# Nanobody variants against a Streptosporangiaceae polyketide cyclase family protein

Our target is a polyketide cyclase/dehydrase/lipid transport protein from Streptosporangiaceae.

Target sequence: MHFETTIDIDAPLERIWRVMTDIARWPAFMPTVTSVERLGDGPPALGGRIRIKQPGLPALLWRVTEFDEGSSFGWRSAGAGLTTVAGHTLTPRTAGASLRLTIDQSGPAAPLIGLLTKGRTTRYVRTEAESIKRRCEG

Starting nanobody, numbered sequentially along its chain: EVQLVESGGGLVQAGGSLRLSCAASGFTVSTNIVGWYRQAPGKQRVVVASIMYGDRTYYPDSVKGRFTISRDNAKNTVYLQMNSLKPEDTAVYYCAKLDIEEAFKFHWGQGTQVTVSS

Here is the predicted structure of the unmutated complex.
């Protein structure tokens, strides 16, 4: 299963990057994130582990697998039968930046879990993008 | 302890039928997501049928119309009826409980071999 969305944000790229990567503050402004817990020492960077709870979904452990300062980061959550990979990419624009969010799911039951969570997953990804935009522009 | 025991596999000619059984213990099949998965040599294990709450079922396109999942709540058993079998259906078939609330954890059976000859 693959889903992606793109949203334009009218704010300096450095501000968008700060808001997006300060994951501990996401519950304060992002209604699709109930809690965030770091599971290790160190900054939010490559190899960092974060437990994230979202409404209607189990708490999932994410590991940062890609981190390109000011440009993109990605993370992976893997259980016994499902792997989810999420990507966040900023592309500069004349005024502000474009944020691209991607999600990919694989595993023995990926089609089934995709079916059971399809509407929620796409809504949550879109809401994440919109929440970041509002936070950056306000 | 959650256990799933598959039976009914074997050798069958193309076009034939088989019925697999999955005897479950340690949980109630009627209130859980239980399904059949298969793994051909060198390939990933993939879902071929699932039965969910309210008797809702799922089948991928590759088997839809040929495979039917069902359950017998009194025997706590899940079945897979496989009709119009093709050589590409050759695989080890596994019964599994999918626990969505435990980070999509599976409880797997031991598997039963299905071989479809041409």
């Amino acid at each position: 299963m693959h889903f992606e969305t793109t949203i334009d944000i009218d704010a300096p790229l450095e501000r968008i990057w700060r808001v997006m990567t300060d994951i501990a503050r996401w519950p304060a402004f992002m209604p699709t994130v109930t809690s965030v817990e770091r599971l290790g020492d160190g900054p939010p960077a490559l190899g960092g582990r974060i437990r994230i709870k979202q409404p209607g979904l189990p708490a999932l452990l994410w590991r940062v697998t890609e981190f390109d300062e000011g440009s993109s980061f990605g993370w992976r959550s893997a259980g016994a039968g499902l792997t989810t990979v999420a990507g966040h990419t900023l592309t500069p624009r004349t005024a502000g930046a474009s944020l691209r969010l991607t999600i990919d799911q694989s595993g023995p039951a990926a089609p089934l879990i995709g079916l059971l969570t399809k509407g929620r997953t796409t809504r949550y990804v879109r809401t994440e993008a919109e929440s970041i935009k509002r936070r950056c522009e306000g | 302890e959650v256990q799933l025991v598959e039976s009914g596999g074997g050798l069958v000619q193309a076009g034939g039928s088989l019925r697999l059984s999955c005897a479950a213990s340690g949980f109630t099949v009627s209130t859980n997501i239980v399904g059949w998965y298969r793994q051909a040599p060198g390939k990933q294990r993939v879902v071929v049928a699932s039965i969910m709450y309210g008797d809702r079922t799922y089948y991928p396109d590759s088997v839809k119309g040929r495979f039917t999942i069902s359950r017998d709540n009194a025997k706590n058993t899940v079945y897979l009826q496989m009709n119009s079998l093709k050589p590409e259906d050759t695989a080890v078939y596994y019964c599994a409980k999918l626990d969505i609330e435990e980070a999509f954890k599976f409880h797997w059976g031991q598997g039963t071999q299905v071989t479809v000859s041409s």

Every structure and binding effect here is a model prediction, and experiments might tell a different story.

## Round 1

We begin with three nanobody substitutions: Ile33→Tyr, Met52→Tyr and Phe104→Thr. Ile33 in CDR1 grazes the target's helical Leu112 and Leu116, and Met52 in CDR2 rests against both. Phe104 in CDR3 contacts target Pro58, Leu60, Leu82 and Ile113.

Predicted binding is much weaker, and no reliable pose emerges. Losing the phenylalanine ring is a plausible cause, but we cannot separate the three effects.

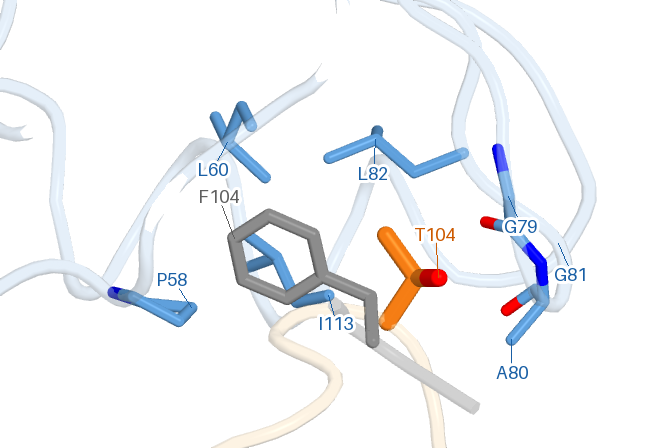
Phe104→Thr near target Pro58, Leu60, Leu82 and Ile113, with the old side chain gray, the new one orange and target residues blue. Here and below, any dashes link polar atoms that lie close in one sampled model; the description keeps to bonds found in a majority of the models.

## Round 2

The starting design is still our best so far, the incumbent. We try Ile33→Pro alone, where the isoleucine brushes target Leu112 and Leu116.

This is computed to be strongly unfavorable, leaving the complex uncertain. Such light contact hardly explains the loss, so proline may be distorting the nanobody's backbone.

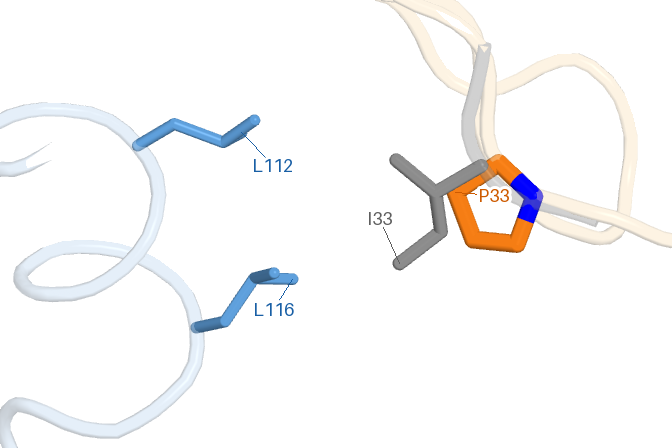
Ile33→Pro, overlaid on the earlier pose, beside target Leu112 and Leu116.

## Round 3

Now consider Phe106→Trp in CDR3. The phenylalanine lies against the target's loop residues Ala80, Gly81, Pro108 and Ala109.

The variant underperforms badly in silico and cannot be placed with confidence. Perhaps these loops leave too little room for the larger indole ring.

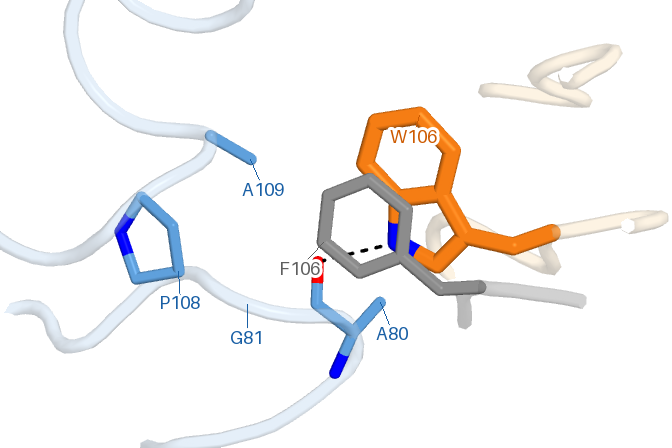
Phe106→Trp with target Ala80, Gly81, Pro108 and Ala109.

## Round 4

Staying in CDR3, we take Leu98→Asp, replacing a side chain that leans on target Ile113.

Predicted binding is sharply reduced. We have no trustworthy pose, but burying a carboxylate beside isoleucine would probably strip away its water without offering a polar partner.

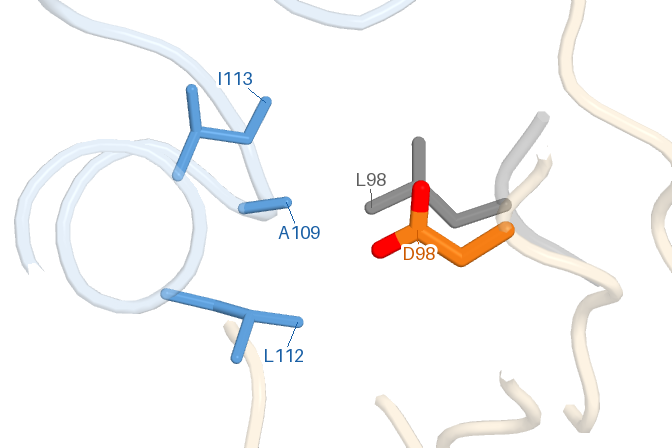
Leu98→Asp, superimposed on the earlier pose, near target Ala109, Leu112 and Ile113.

## Round 5

Phe104→Tyr adds a hydroxyl to the CDR3 ring sitting among target Pro58, Leu60, Leu82 and Ile113.

Predicted binding is stronger, and this becomes the incumbent. Tyr104 keeps those neighbors except Leu60 and makes a backbone-to-backbone hydrogen bond with target Gly81. Nanobody Ile33, Val47 and Leu98 gain packing against target Leu116, Pro111 and Ala109, respectively. Meanwhile, nanobody Tyr37 leaves target Ala109, Met52 leaves Leu112, and Val47 loses its backbone hydrogen bond to Pro108. Since the new bond does not use the hydroxyl, the benefit may come from a small shift in seating.

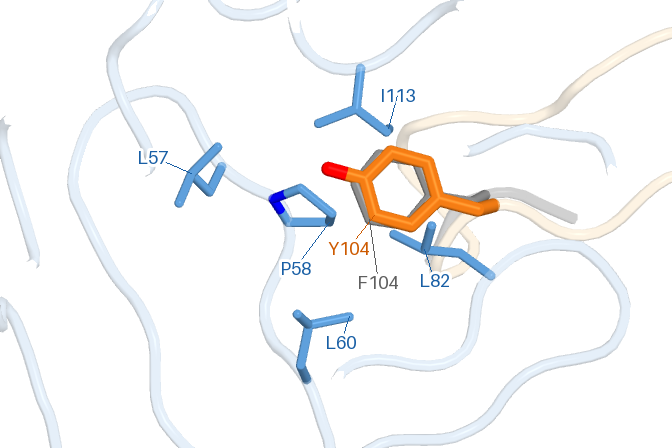
Phe104→Tyr among target Leu57, Pro58, Leu60, Leu82 and Ile113.

## Round 6

Next come Arg56→Val in CDR2, and Ala103→Val and Tyr104→Leu in CDR3. Arg56 skims target Leu115, while Ala103 skims target Pro58, Ala59, Leu60 and Gly79. Tyr104 holds the contacts we just saw.

Together they are computed to be highly unfavorable, with no dependable pose. Removing the aromatic ring is one suspect, although either valine could contribute.

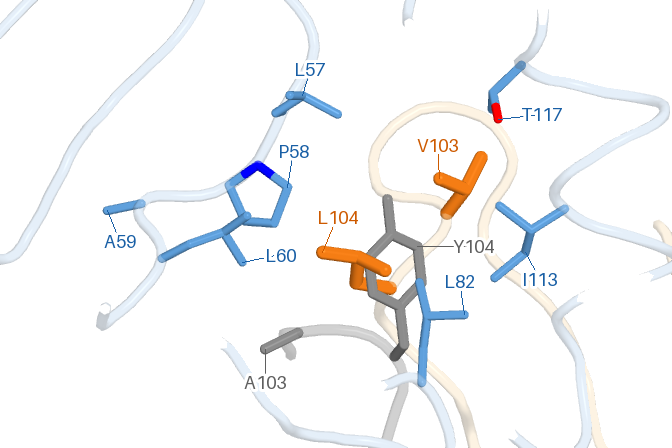
Tyr104→Leu and Ala103→Val near target Pro58, Ala59, Leu60, Leu82 and Ile113.

## Round 7

What about Tyr58→Ile? This CDR2 tyrosine covers Pro111, Leu112 and Leu115 on the target's helix.

Predicted binding is far weaker, and the arrangement becomes uncertain. Isoleucine is hydrophobic, but its short, branched shape probably cannot span the surface that a flat ring covers.

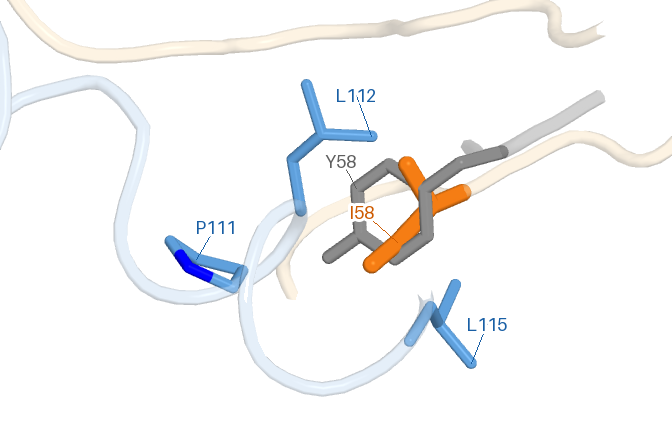
Tyr58→Ile facing target Pro111, Leu112 and Leu115.

## Round 8

We return to CDR3 for Phe106→Leu. In the incumbent, this ring meets target Gly81, Pro108 and Ala109.

The variant outperforms the incumbent in silico, so we carry it forward. Leu106 stays against target Gly81 and Pro108 but releases Ala109. Notice what comes back: nanobody Tyr37 on target Ala109, Met52 on Leu112, and the backbone hydrogen bond from Val47 to Pro108. A smaller side chain may let the framework settle closer, which also fits the tryptophan result.

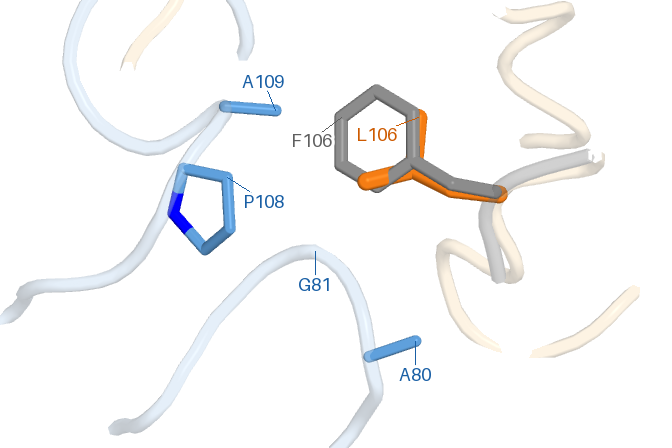
Phe106→Leu beside target Ala80, Gly81, Pro108 and Ala109.

## Round 9

Here we combine Tyr53→Pro and Thr57→Leu in CDR2 with Glu101→Met in CDR3. Neither CDR2 residue touches the target consistently, and Glu101 only just reaches target Pro58.

Predicted binding is improved, and all three substitutions join the incumbent. Met101 lies against target Leu57 and Pro58. The new CDR2 residues still make no lasting contact, and nanobody Arg56 loses its packing on target Leu115. Methionine plausibly suits its nonpolar neighbors better than glutamate, though this round cannot assign it the credit.

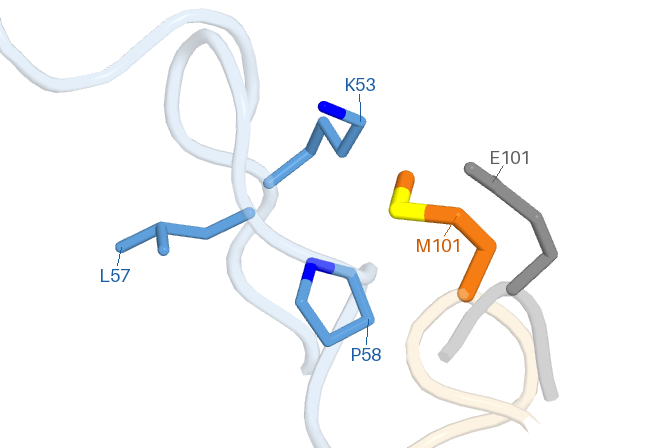
Glu101→Met near target Lys53, Leu57 and Pro58.

## Round 10

Ser50→Pro changes a small CDR2 residue tucked against target Leu112.

Predicted binding is greatly reduced. Pro50 reaches target Leu112 and Leu115, and nanobody Ile33 and Met52 gain helix contacts. In the framework, however, Tyr37 trades its packing on target Pro108 and Ala109 for a hydrogen bond to the Pro108 backbone, and Val47 loses its own bond there. That disturbance may outweigh the added packing.

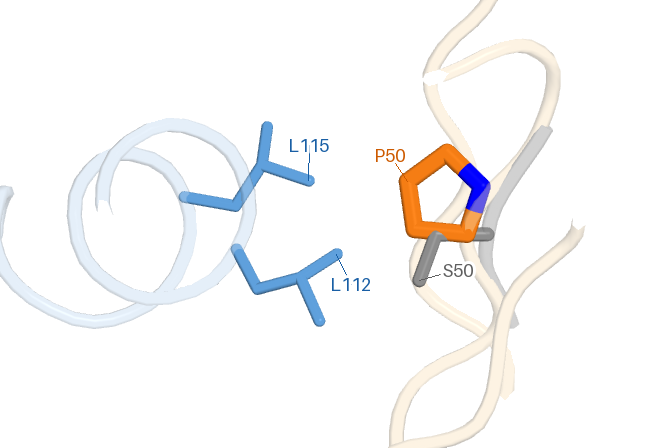
Ser50→Pro with target Leu112 and Leu115, the old nanobody overlaid on the new pose.

## Round 11

Now take Tyr104→Arg. At this stage the CDR3 tyrosine contacts target Pro58, Leu60, Leu82 and Ile113, and its backbone bonds to Gly81.

In silico, arginine underperforms by a wide margin. It makes only glancing contact with the target's loops, and the hydrogen bond disappears. Nanobody Leu98 and Leu106 also lose target Ala109 and Pro108, respectively. A flexible, charged chain seems a poor replacement for a ring in these hydrophobic surroundings.

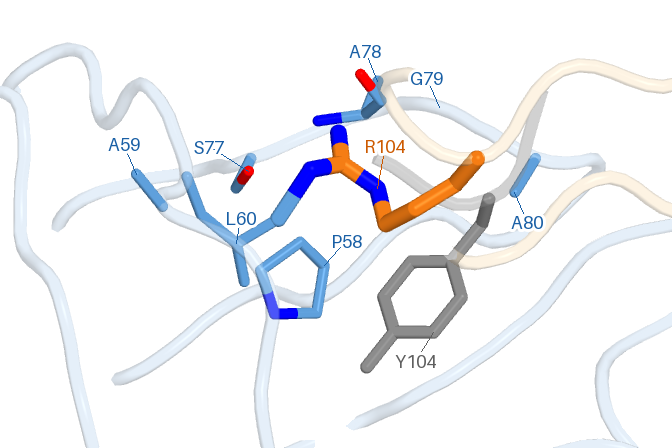
Tyr104→Arg near target Pro58, Leu60, Gly79 and Ala80.

## Round 12

We put three tyrosines into CDR3: Leu98→Tyr, Ile100→Tyr and Leu106→Tyr. Leu98 contacts target Ala109, Leu112 and Ile113; Ile100 grazes target Pro58 and Leu116; and Leu106 meets target Ala80, Gly81 and Pro108.

The combination is computed to be very unfavorable and yields no convincing pose. Crowding is a reasonable guess, given leucine's advantage over larger residues at 106, but no single substitution can be blamed.

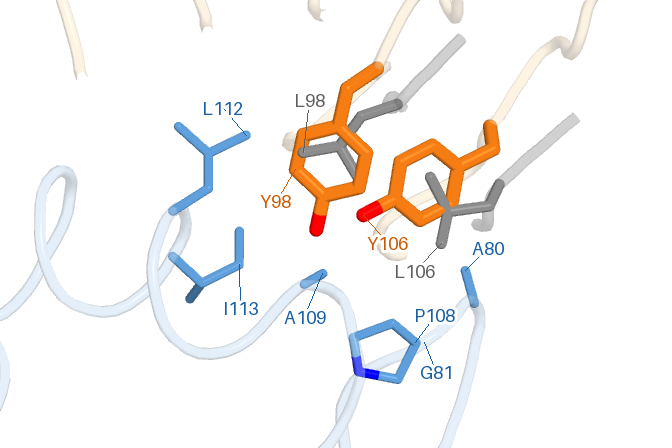
Leu106→Tyr and Leu98→Tyr among target Ala80, Gly81, Pro108, Ala109, Leu112 and Ile113.

## Round 13

Ser50→Thr adds a methyl group where CDR2 meets target Leu112.

Predicted binding is essentially unchanged, so the incumbent keeps serine. Threonine touches the same leucine, suggesting that the methyl fits but adds little.

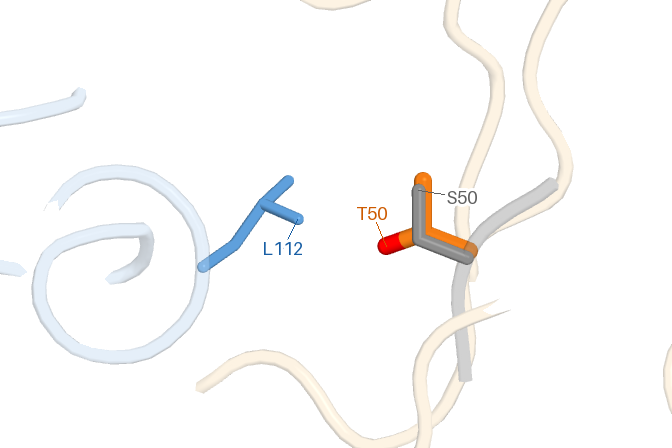
Ser50→Thr against target Leu112.

## Round 14

Our next substitution is Ile100→Phe, at a CDR3 position in only faint contact with target Pro58 and Leu116.

This is computed to be favorable, giving us a new incumbent. Phe100 nestles against target Pro58, Leu116 and Thr117, although nanobody Leu98 loses target Ala109. The larger ring appears to bridge the target's loop and helix where isoleucine falls short.

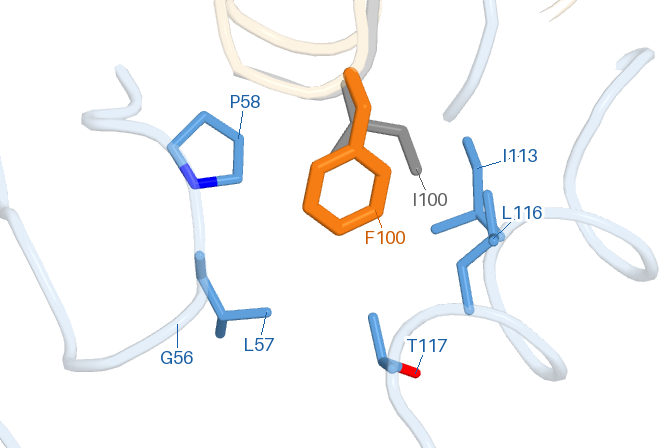
Ile100→Phe with target Pro58, Leu116, Thr117 and their neighbors.

## Round 15

Consider Tyr58→Trp in CDR2 together with Leu98→Trp and Leu106→His in CDR3. Tyr58 covers target Pro111, Leu112 and Leu115, and Leu98 shares Leu112. Leu106 sits by target Ala80, Gly81 and Pro108.

Predicted binding is much weaker, without a reliable structure to inspect. The bulky tryptophans may crowd the helix, or histidine may be too polar for its site; we cannot tell which matters.

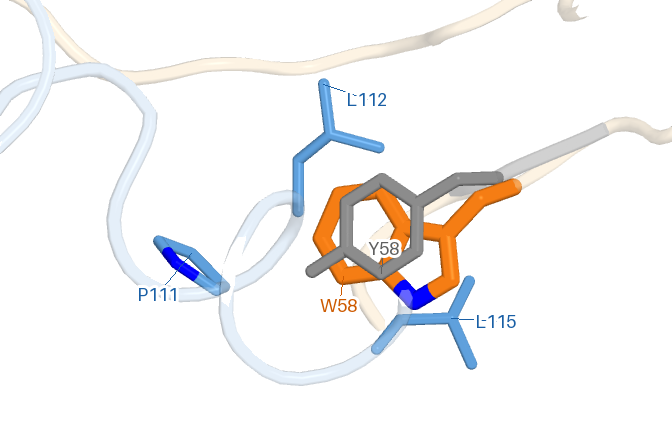
Tyr58→Trp, placed on the earlier pose, beside target Pro111, Leu112 and Leu115.

## Round 16

With Ser50→Trp, we revisit the CDR2 serine next to target Leu112.

The variant heavily underperforms in silico. Trp50 still touches that leucine, and nanobody Phe100 gains target Leu57. Framework Tyr37 bonds to the backbone of target Pro108 but leaves Ala109, while Val47 loses both its bond to Pro108 and its packing on Pro111. As with proline here, the cost probably lies in unsettling the framework contacts.

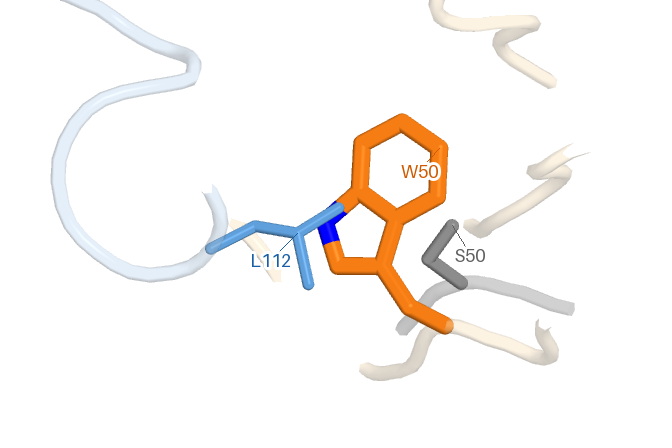
Ser50→Trp next to target Leu112.

## Round 17

Tyr58→Phe removes the hydroxyl from the CDR2 ring lying over target Pro111, Leu112 and Leu115.

Predicted binding stays about level, and we retain tyrosine. Phenylalanine has the same partners. Alongside the isoleucine result, this suggests that the ring matters much more than the hydroxyl.

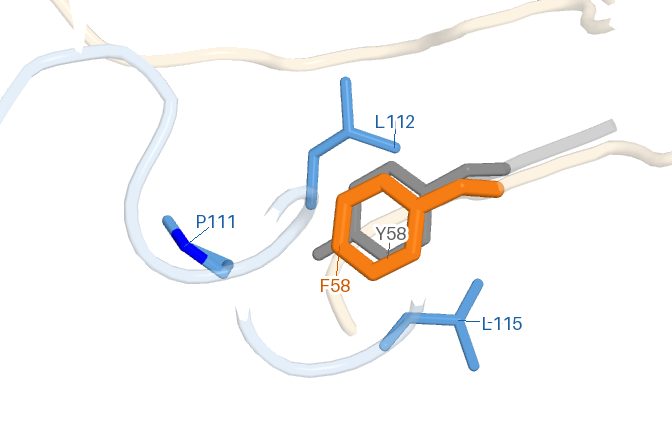
Tyr58→Phe over target Pro111, Leu112 and Leu115.

## Round 18

We turn to Phe100→Leu, replacing the CDR3 ring that spans target Pro58, Leu116 and Thr117.

Predicted binding is reduced, so phenylalanine stays. Leucine retains only target Leu116. Like isoleucine, it seems to lack the reach to engage loop and helix together.

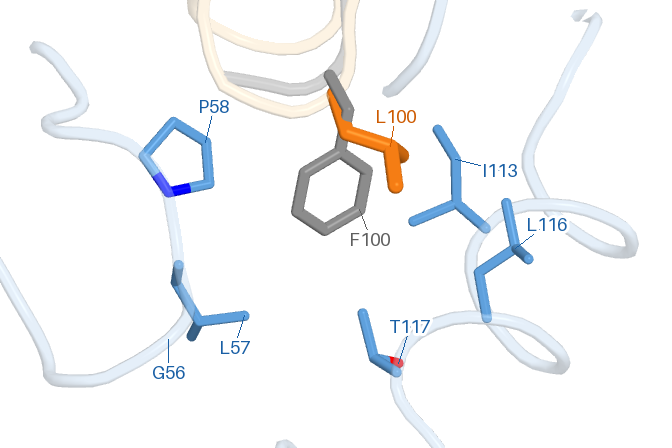
Phe100→Leu near target Pro58, Leu116 and Thr117.

## What the predictions favor

Our best design overall is the incumbent from round 14, carrying Tyr53→Pro, Thr57→Leu, Ile100→Phe, Glu101→Met, Phe104→Tyr and Phe106→Leu. Its predicted binding is far stronger than the starting design's, and its interface is modelled with confidence.

Final sequence: EVQLVESGGGLVQAGGSLRLSCAASGFTVSTNIVGWYRQAPGKQRVVVASIMPGDRLYYPDSVKGRFTISRDNAKNTVYLQMNSLKPEDTAVYYCAKLDFMEAYKLHWGQGTQVTVSS

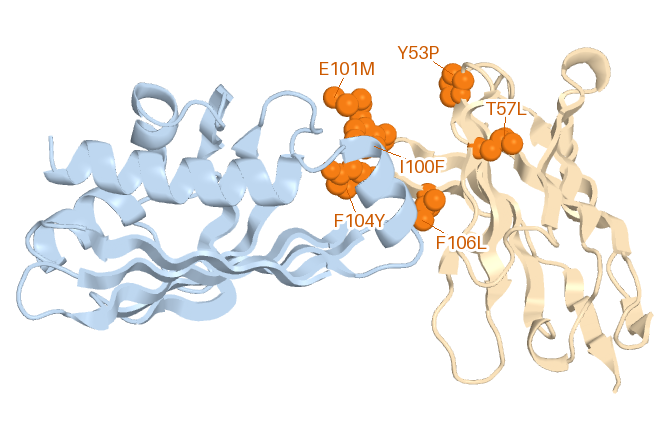
The whole final complex, with the target pale blue, the nanobody pale orange and side chains that differ from the start as orange spheres.

So what does this target want? The predictions favor well-fitted hydrophobic side chains over its helix, from Pro111 to Thr117, and the adjoining loops. In the nanobody's CDR3, that means tyrosine at 104, a phenylalanine ring at 100, and leucine rather than a large aromatic at 106. Leu98 and Met101 supply further nonpolar contact, though methionine's contribution is never isolated.

In CDR2, they favor tyrosine or phenylalanine at 58 and a small serine or threonine at 50, with Met52 also resting on the helix. The framework appears to matter too: nanobody Tyr37, Val47 and Trp108 gather around target Pro108, where Val47 makes a backbone hydrogen bond.

The same predictions advise against aspartate at 98, arginine at 104, proline at 33 or 50, tryptophan at 50 or 106, and trading the rings at 58 or 100 for branched aliphatic chains. Hydrophobicity alone seems insufficient, because each side chain also needs the size and shape of the space it fills.